The target was a phage tail protein from the Terrabacteria group, possibly a single domain of it.

Target sequence: MVEGENKMHILYYDENFLYAGEDFIETDELPPQSTLTIPDPSIILPKYNPEKDEWFESATEEYKDSVKPGIPEPSDMEIMKQQLADLTFQLMMGGFV

Starting minibinder sequence: MPRRLFRFRLPEDRRLVRRFIRRYGAEEFARRFGEVEVDDDTIYVYAPPRFSFIDILEYLEQQ

Predicted structure:
């Protein structure tokens, strides 16, 4: 439909020009700190160049090692599960004399 | 790119996400596409970089 035809795929960047999310919304204007340019999926840490309207690879080798496939970034939920498991273990070990 | 952050703001898109979650559960959605957060009227999905916005929506429409 016409309203759906005006959806724009918007890419956001933060104060350091690092990728900060995407929208697919109806809008007539490009929001602040955003671009219509989609980063190449092979880029590990996309950083936006506003002069060229391009994304480029800004990941160091150290960063790439930290985000290799099979070791995703921990979610808040996974971090909480780890913390709860650690606390439970400590209570069990200390509480059973 | 370790994670893509998709912001589902349009009502029809949010309805598709909510429909899937209602039918299959939030854990199943997270297993397929990634962690889901809701803030205001936006559903945030932190997905693996192999997914695109359109691919997710097309899959959800088929469900």
């Amino acid at each position: 439909m016409v309203e759906g035809e005006n959806k724009m795929h918007i890419l956001y960047y933060d104060e350091n020009f690092l990728y900060a999310g995407e929208d697919f919304i109806e809008t007539d204007e490009l929001p602040p700190q955003s671009t219509l340019t989609i980063p190449d999926p092979s880029i590990i840490l996309p950083k936006y160049n506003p002069e060229k309207d391009e994304w480029f690879e800004s990941a160091t080798e150290e960063y790439k090692d930290s985000v290799k496939p099979g070791i995703p970034e921990p979610s808040d939920m996974e971090i909480m599960k780890q913390q709860l498991a650690d606390l439970t273990f400590q209570l069990m070990m200390g509480g059973f004399v | 790119m370790p994670r893509r952050l998709f912001r589902f703001r349009l009502p029809e898109d949010r309805r598709l996400v909510r429909r899937f979650i209602r039918r299959y559960g939030a854990e199943e959605f997270a297993r397929r596409f990634g962690e889901v957060e809701v803030d205001d009227d936006t559903i945030y999905v932190y997905a693996p970089p192999r997914f695109s916005f359109i691919d997710i929506l097309e899959y959800l429409e088929q469900q």

All structures and effects described here were predicted by a model, and none was checked by experiment.

The first mutant carried R50G, in a binder loop, and computed binding went up sharply. R50 had made no consistent contact, whereas G50 formed a backbone-to-backbone hydrogen bond with target P41. The pose shifted, and binder R4 exchanged its salt bridge with target E22 for contact with target Y19 and hydrogen bonds to the backbone of target D40 and P41. Glycine, flexible and without a side chain, probably let the two loops approach each other. This mutant became the working design.

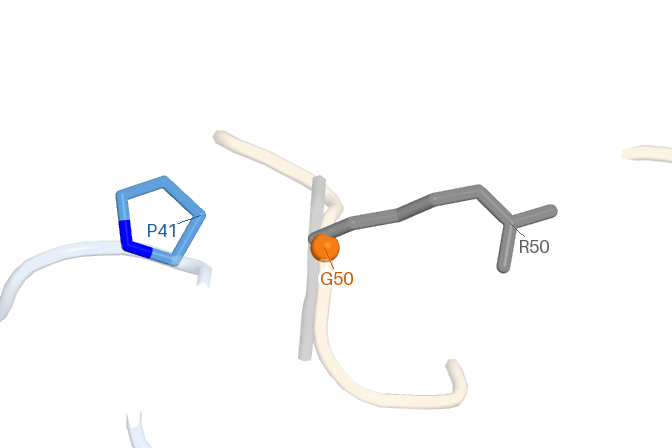
R50G near target P41, with the old binder overlaid on the new pose (old side chain gray, new residue orange, target residues blue). These views use one predicted model apiece and draw its polar contacts as dashes; the text follows the consensus of the predictions, so the two can differ.

I54L, in the binder's third helix, left computed binding essentially unchanged. Isoleucine had rested against target H9, while leucine met target F24, and binder V38 gained contact with target L87. The two similar side chains apparently traded one contact for another of comparable value, and I54 was retained.

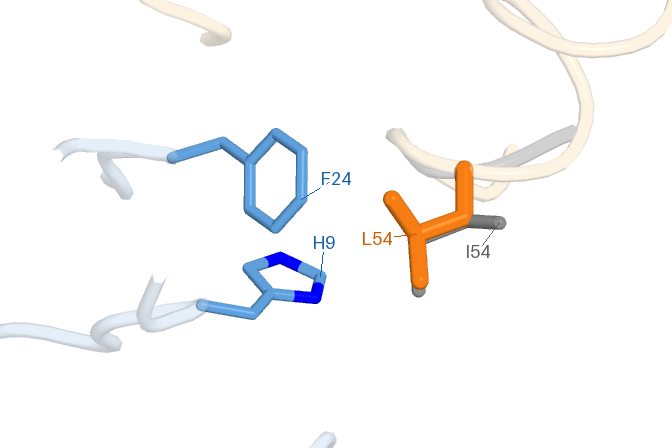
I54L with target H9 and F24.

In the same helix, F53Y was predicted to destabilize the complex. F53 had lain across target strand residues H9, E22, D23 and F24. Tyrosine kept all but E22, and binder R7 lost its hydrogen bond to the backbone of target A20. The added hydroxyl may have been hard to accommodate on this surface without a hydrogen-bonding partner. The mutation was dropped.

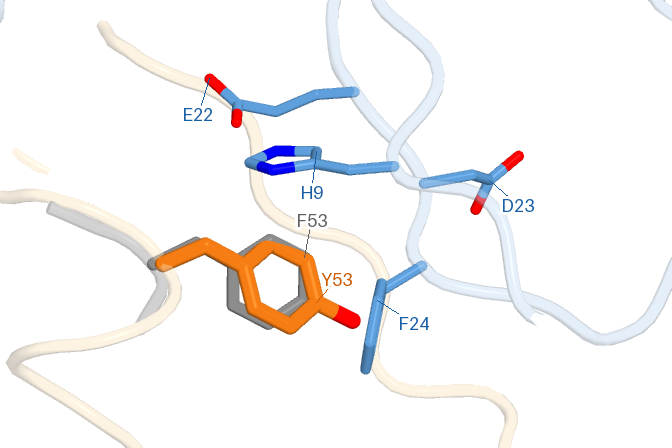
F53Y with target H9, E22, D23 and F24, the old binder overlaid on the new pose.

With D13H, in the binder's first helix, computed binding went up substantially. Aspartate had only grazed target K7 and F24, whereas histidine sat against F24. Binder L10 also reached that ring, binder R7 moved from target D23 to G21, and binder R9 lost contact with target I25. A compact, largely neutral ring plausibly suited the hydrophobic phenylalanine better than a carboxylate did. D13H joined R50G in the working design.

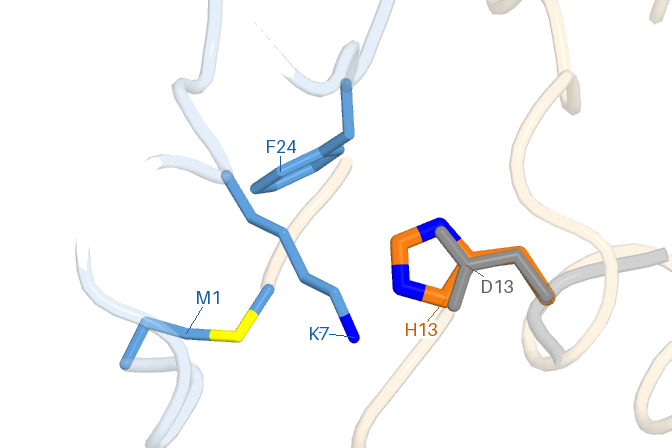
D13H with target M1, K7 and F24.

Computed binding went down with L5S, in the binder's first strand. Serine preserved the backbone hydrogen bonds to target Y19 and E22 but lost leucine's contact with target G21. Binder R7 also left G21, turning to target Y12, E22 and D23. Glycine leaves a strand's backbone exposed, and serine was probably too small and polar to cover it. L5 was kept.

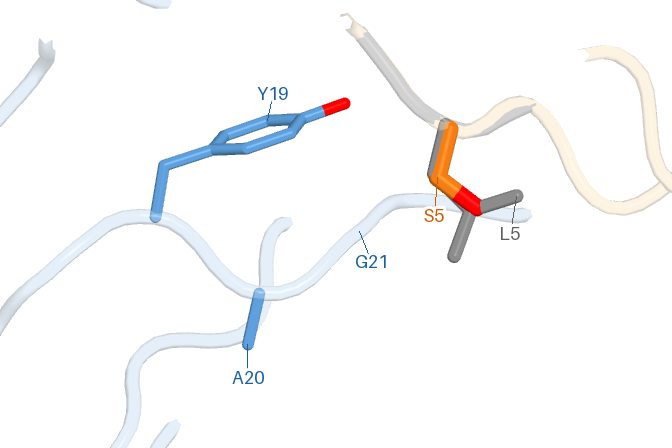
L5S with target Y19, A20 and G21.

G50W, in the binder loop, was predicted to destabilize the complex strongly. The backbone hydrogen bond to target P41 gave way to a marginal contact, and binder R4 no longer leaned on that proline. Since arginine had also fared much worse than glycine, a bulky side chain here seemed to obstruct the close approach of the backbones. The working design kept G50.

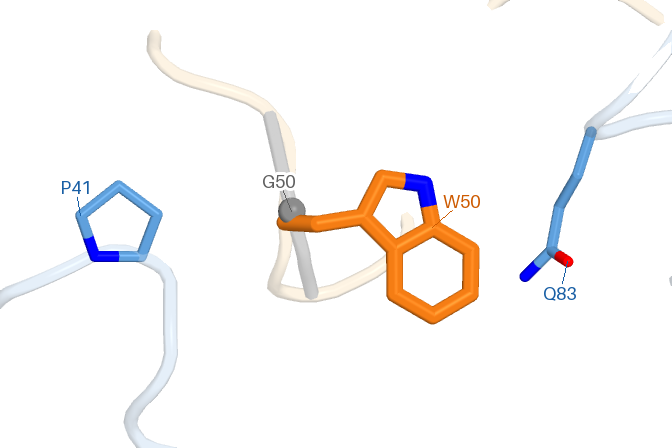
G50W with target P41 and Q83, the old binder overlaid on the new pose.

The next mutant carried F53W in the third helix, and its computed binding went down steeply. Tryptophan touched the same target residues as phenylalanine: H9, E22, D23 and F24. Elsewhere, binder L10 lost target I25, binder I54 lost target H9, and binder R7 traded target G21 for D23 and a hydrogen bond to the E22 backbone. The larger ring may have crowded the surrounding interface, and it was not carried forward.

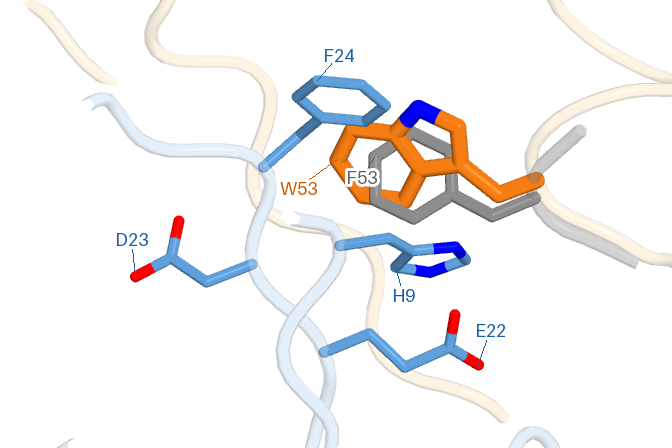
F53W with target H9, E22, D23 and F24.

For R9Y, in the loop after the binder's first strand, the prediction was a large destabilization. R9 had lain against target D23 and formed a salt bridge with it, a pairing that uncharged tyrosine cannot supply. The mutant could not be placed reliably on the target, so its contacts were unknown and the missing charge remained only a likely explanation. R9 was retained.

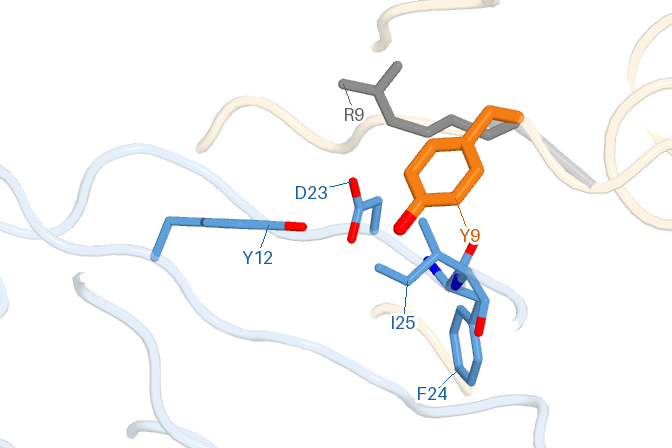
R9Y overlaid on the earlier design's pose, with target Y12, D23, F24 and I25.

H13M, in the first helix, was predicted to destabilize the complex. Methionine still contacted target F24, but binder R7 shifted from target G21 to Y12, E22 and D23. Reaching the phenylalanine was evidently not sufficient, and a flexible chain may have fitted it less well than a small, flat ring. Histidine stayed in the working design.

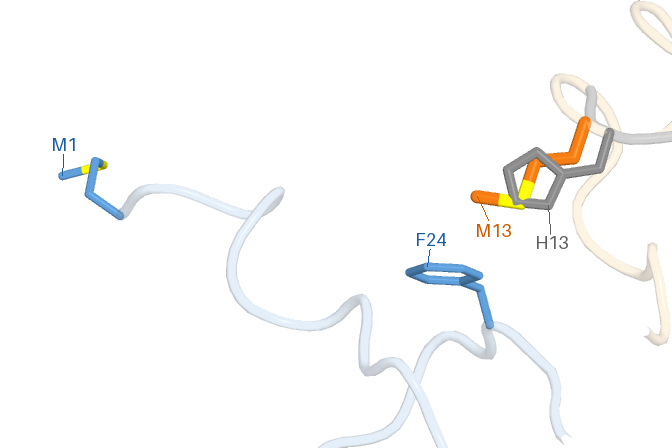
H13M with target M1 and F24.

Computed binding held about level with E27Y, in the binder's second helix. Glutamate had contacted K81 and L84 on a target helix, and tyrosine contacted only L84. That such different side chains performed alike suggested a tolerant position. The mutation was not adopted.

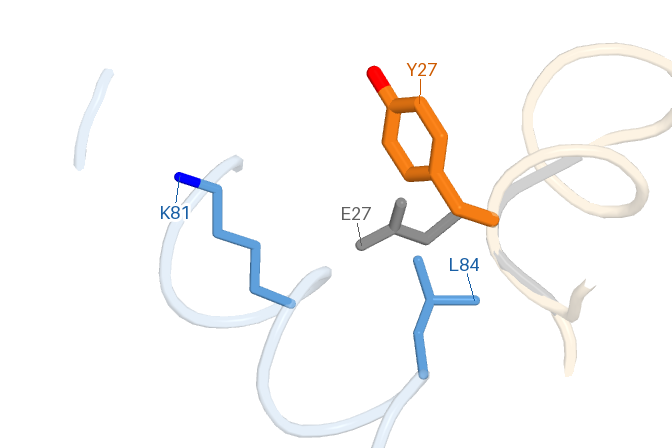
E27Y with target K81 and L84.

At the binder's N-terminus, M1S was predicted to stabilize the complex. Methionine had held no persistent contact, serine only brushed target V67, and binder P2 lost its contact with target Y63. These changes did not explain the gain. M1S was added to the working design alongside D13H and R50G.

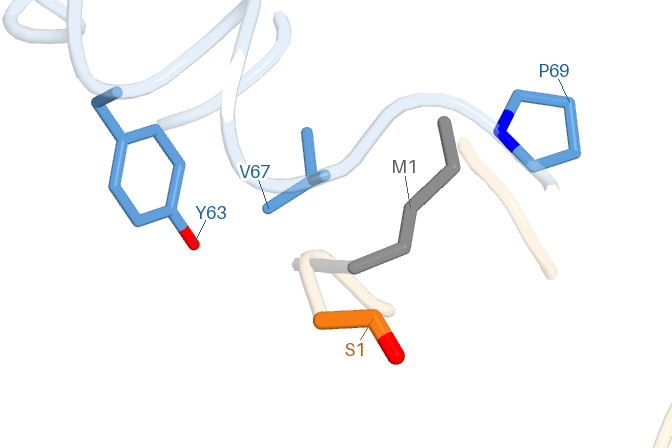
M1S with target Y63, V67 and P69.

With P2D, at the adjacent binder position, computed binding went down markedly. Proline had nestled against target I44 and V67, whereas aspartate found no lasting partner and the binder adopted a different pose. A charged group was probably a poor match for these hydrophobic residues, and the terminus may also have depended on proline's rigidity. P2 was kept.

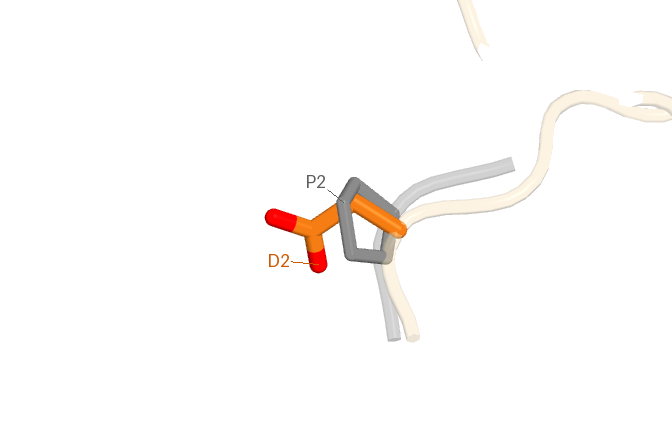
P2D, with the old binder overlaid on the new pose and no target residue near enough to be drawn.

H13W, in the first helix, was predicted to destabilize the complex greatly. Like histidine, tryptophan met target F24. However, binder L10 lost target I25, binder I54 moved from target H9 to F24, and binder R7 left target G21 for Y12 and D23. Taken with the aspartate and methionine variants, this suggested that the site suited a ring small enough to leave its neighbors undisturbed. H13 again stayed.

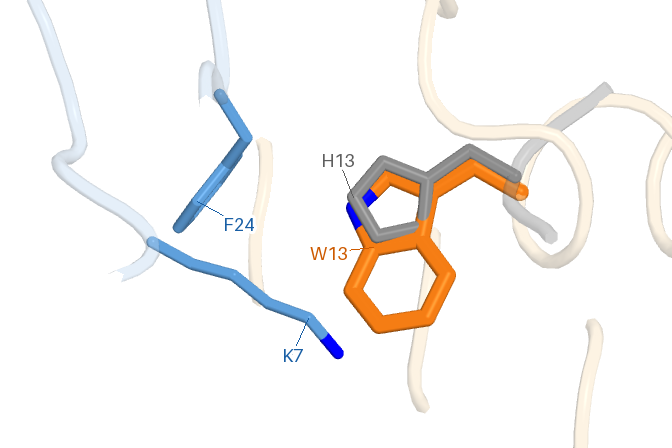
H13W with target K7 and F24.

Computed binding went down sharply with L5H, in the first strand. Histidine kept leucine's backbone hydrogen bonds and its contact with target G21, and it also touched target A20 and hydrogen-bonded to that residue's backbone. Yet the pose shifted. Binder R4 left target P41 for P46 and a salt bridge with E22, binder R7 lost target G21, and binder E27 lost target L84. The polar ring seemed to gain local contacts at the expense of the overall fit, and leucine was retained.

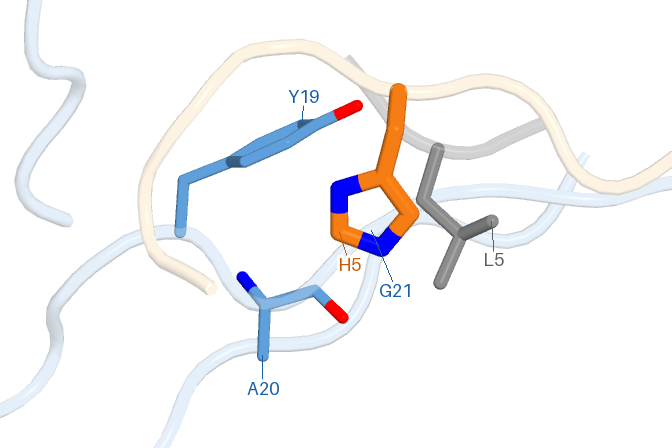
L5H with target Y19, A20 and G21.

F53W was tried again, now with M1S present, and was predicted to destabilize the complex severely. Phenylalanine had covered target E22, D23 and F24, but in a shifted pose tryptophan lay against target Y19, L45 and P46. Binder R7, L10 and V38 lost target G21, I25 and L91, respectively. Both tryptophan mutants were consistent with a ring too large for the original site. The working design was unchanged.

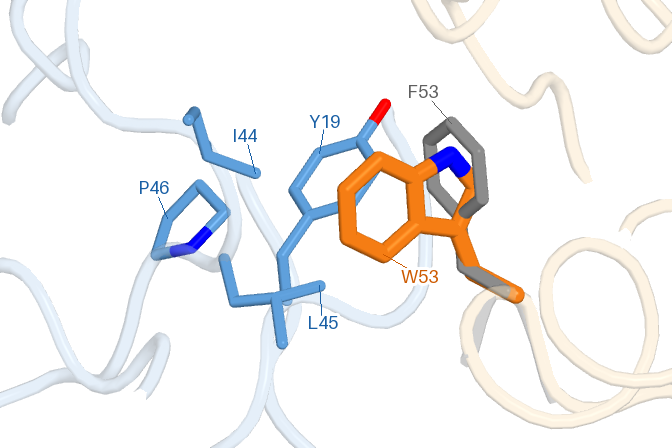
F53W with target Y19, I44, L45 and P46, the old binder overlaid on the new pose.

When F53Y was likewise repeated with M1S present, computed binding went down. This time tyrosine kept target E22, D23 and F24 and added H9, while binder I54 moved from target H9 to F24 and binder R7 lost target G21. Losing the E22 contact therefore could not account for both tyrosine results, whereas a poorly accommodated hydroxyl could. F53 was kept.

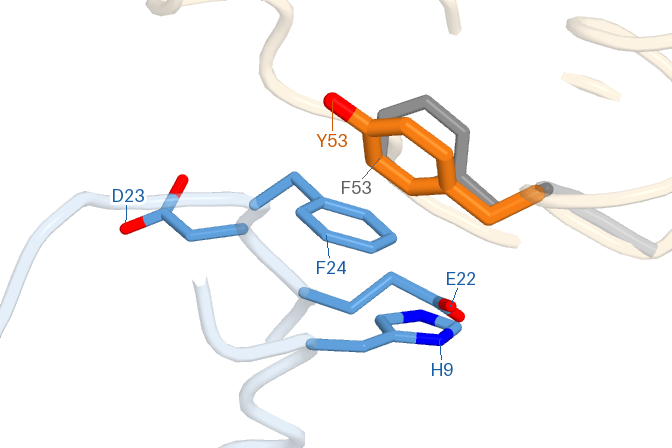
F53Y with target H9, E22, D23 and F24.

The best design overall combined M1S, D13H and R50G. Its computed binding was far above that of the starting design, and its interface was predicted with confidence.

Final sequence: SPRRLFRFRLPEHRRLVRRFIRRYGAEEFARRFGEVEVDDDTIYVYAPPGFSFIDILEYLEQQ

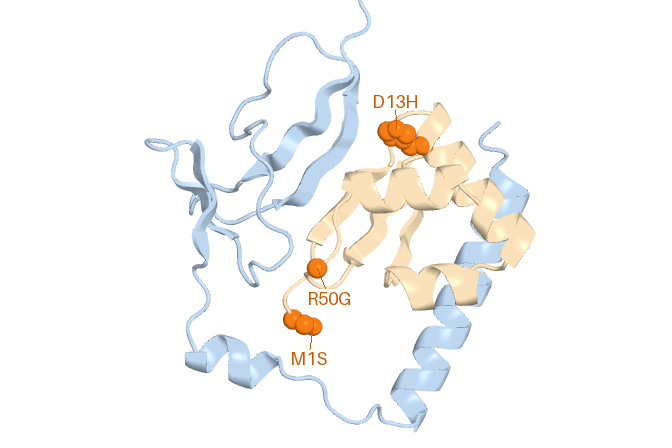
The whole final complex, with the target pale blue, the binder pale orange and the side chains that differ from the start shown as orange spheres.

Overall, the predictions favored a binder whose first strand paired with target residues Y19 to E22 through backbone hydrogen bonds from binder L5 and R7. Hydrophobic leucine at binder position 5 served better over target G21 than serine or histidine. Contact between binder R7 and target G21 appeared with D13H and vanished in many destabilized mutants, so it may have marked a well-seated strand, although R7 itself was never varied. Nearby, the preferred binder residues were a positively charged arginine at 9, facing target D23, a compact histidine at 13, against target F24, and an unsubstituted phenyl ring at 53, across target E22 to F24.

Around the target loop containing P41 and I44, the predictions favored glycine at binder position 50 and nonpolar proline at 2, with serine preferred to methionine at 1. Binder I21, V36, V38 and I43 formed a further hydrophobic patch against target L87, L91 and F96, but no mutation probed its contribution. Binder positions 27 and 54 each tolerated the substitution tried. The changes predicted to be most worth avoiding were tryptophan at 13, 50 or 53, arginine at 50, aspartate at 2 or 13, histidine at 5 and tyrosine in place of the salt-bridging arginine at 9.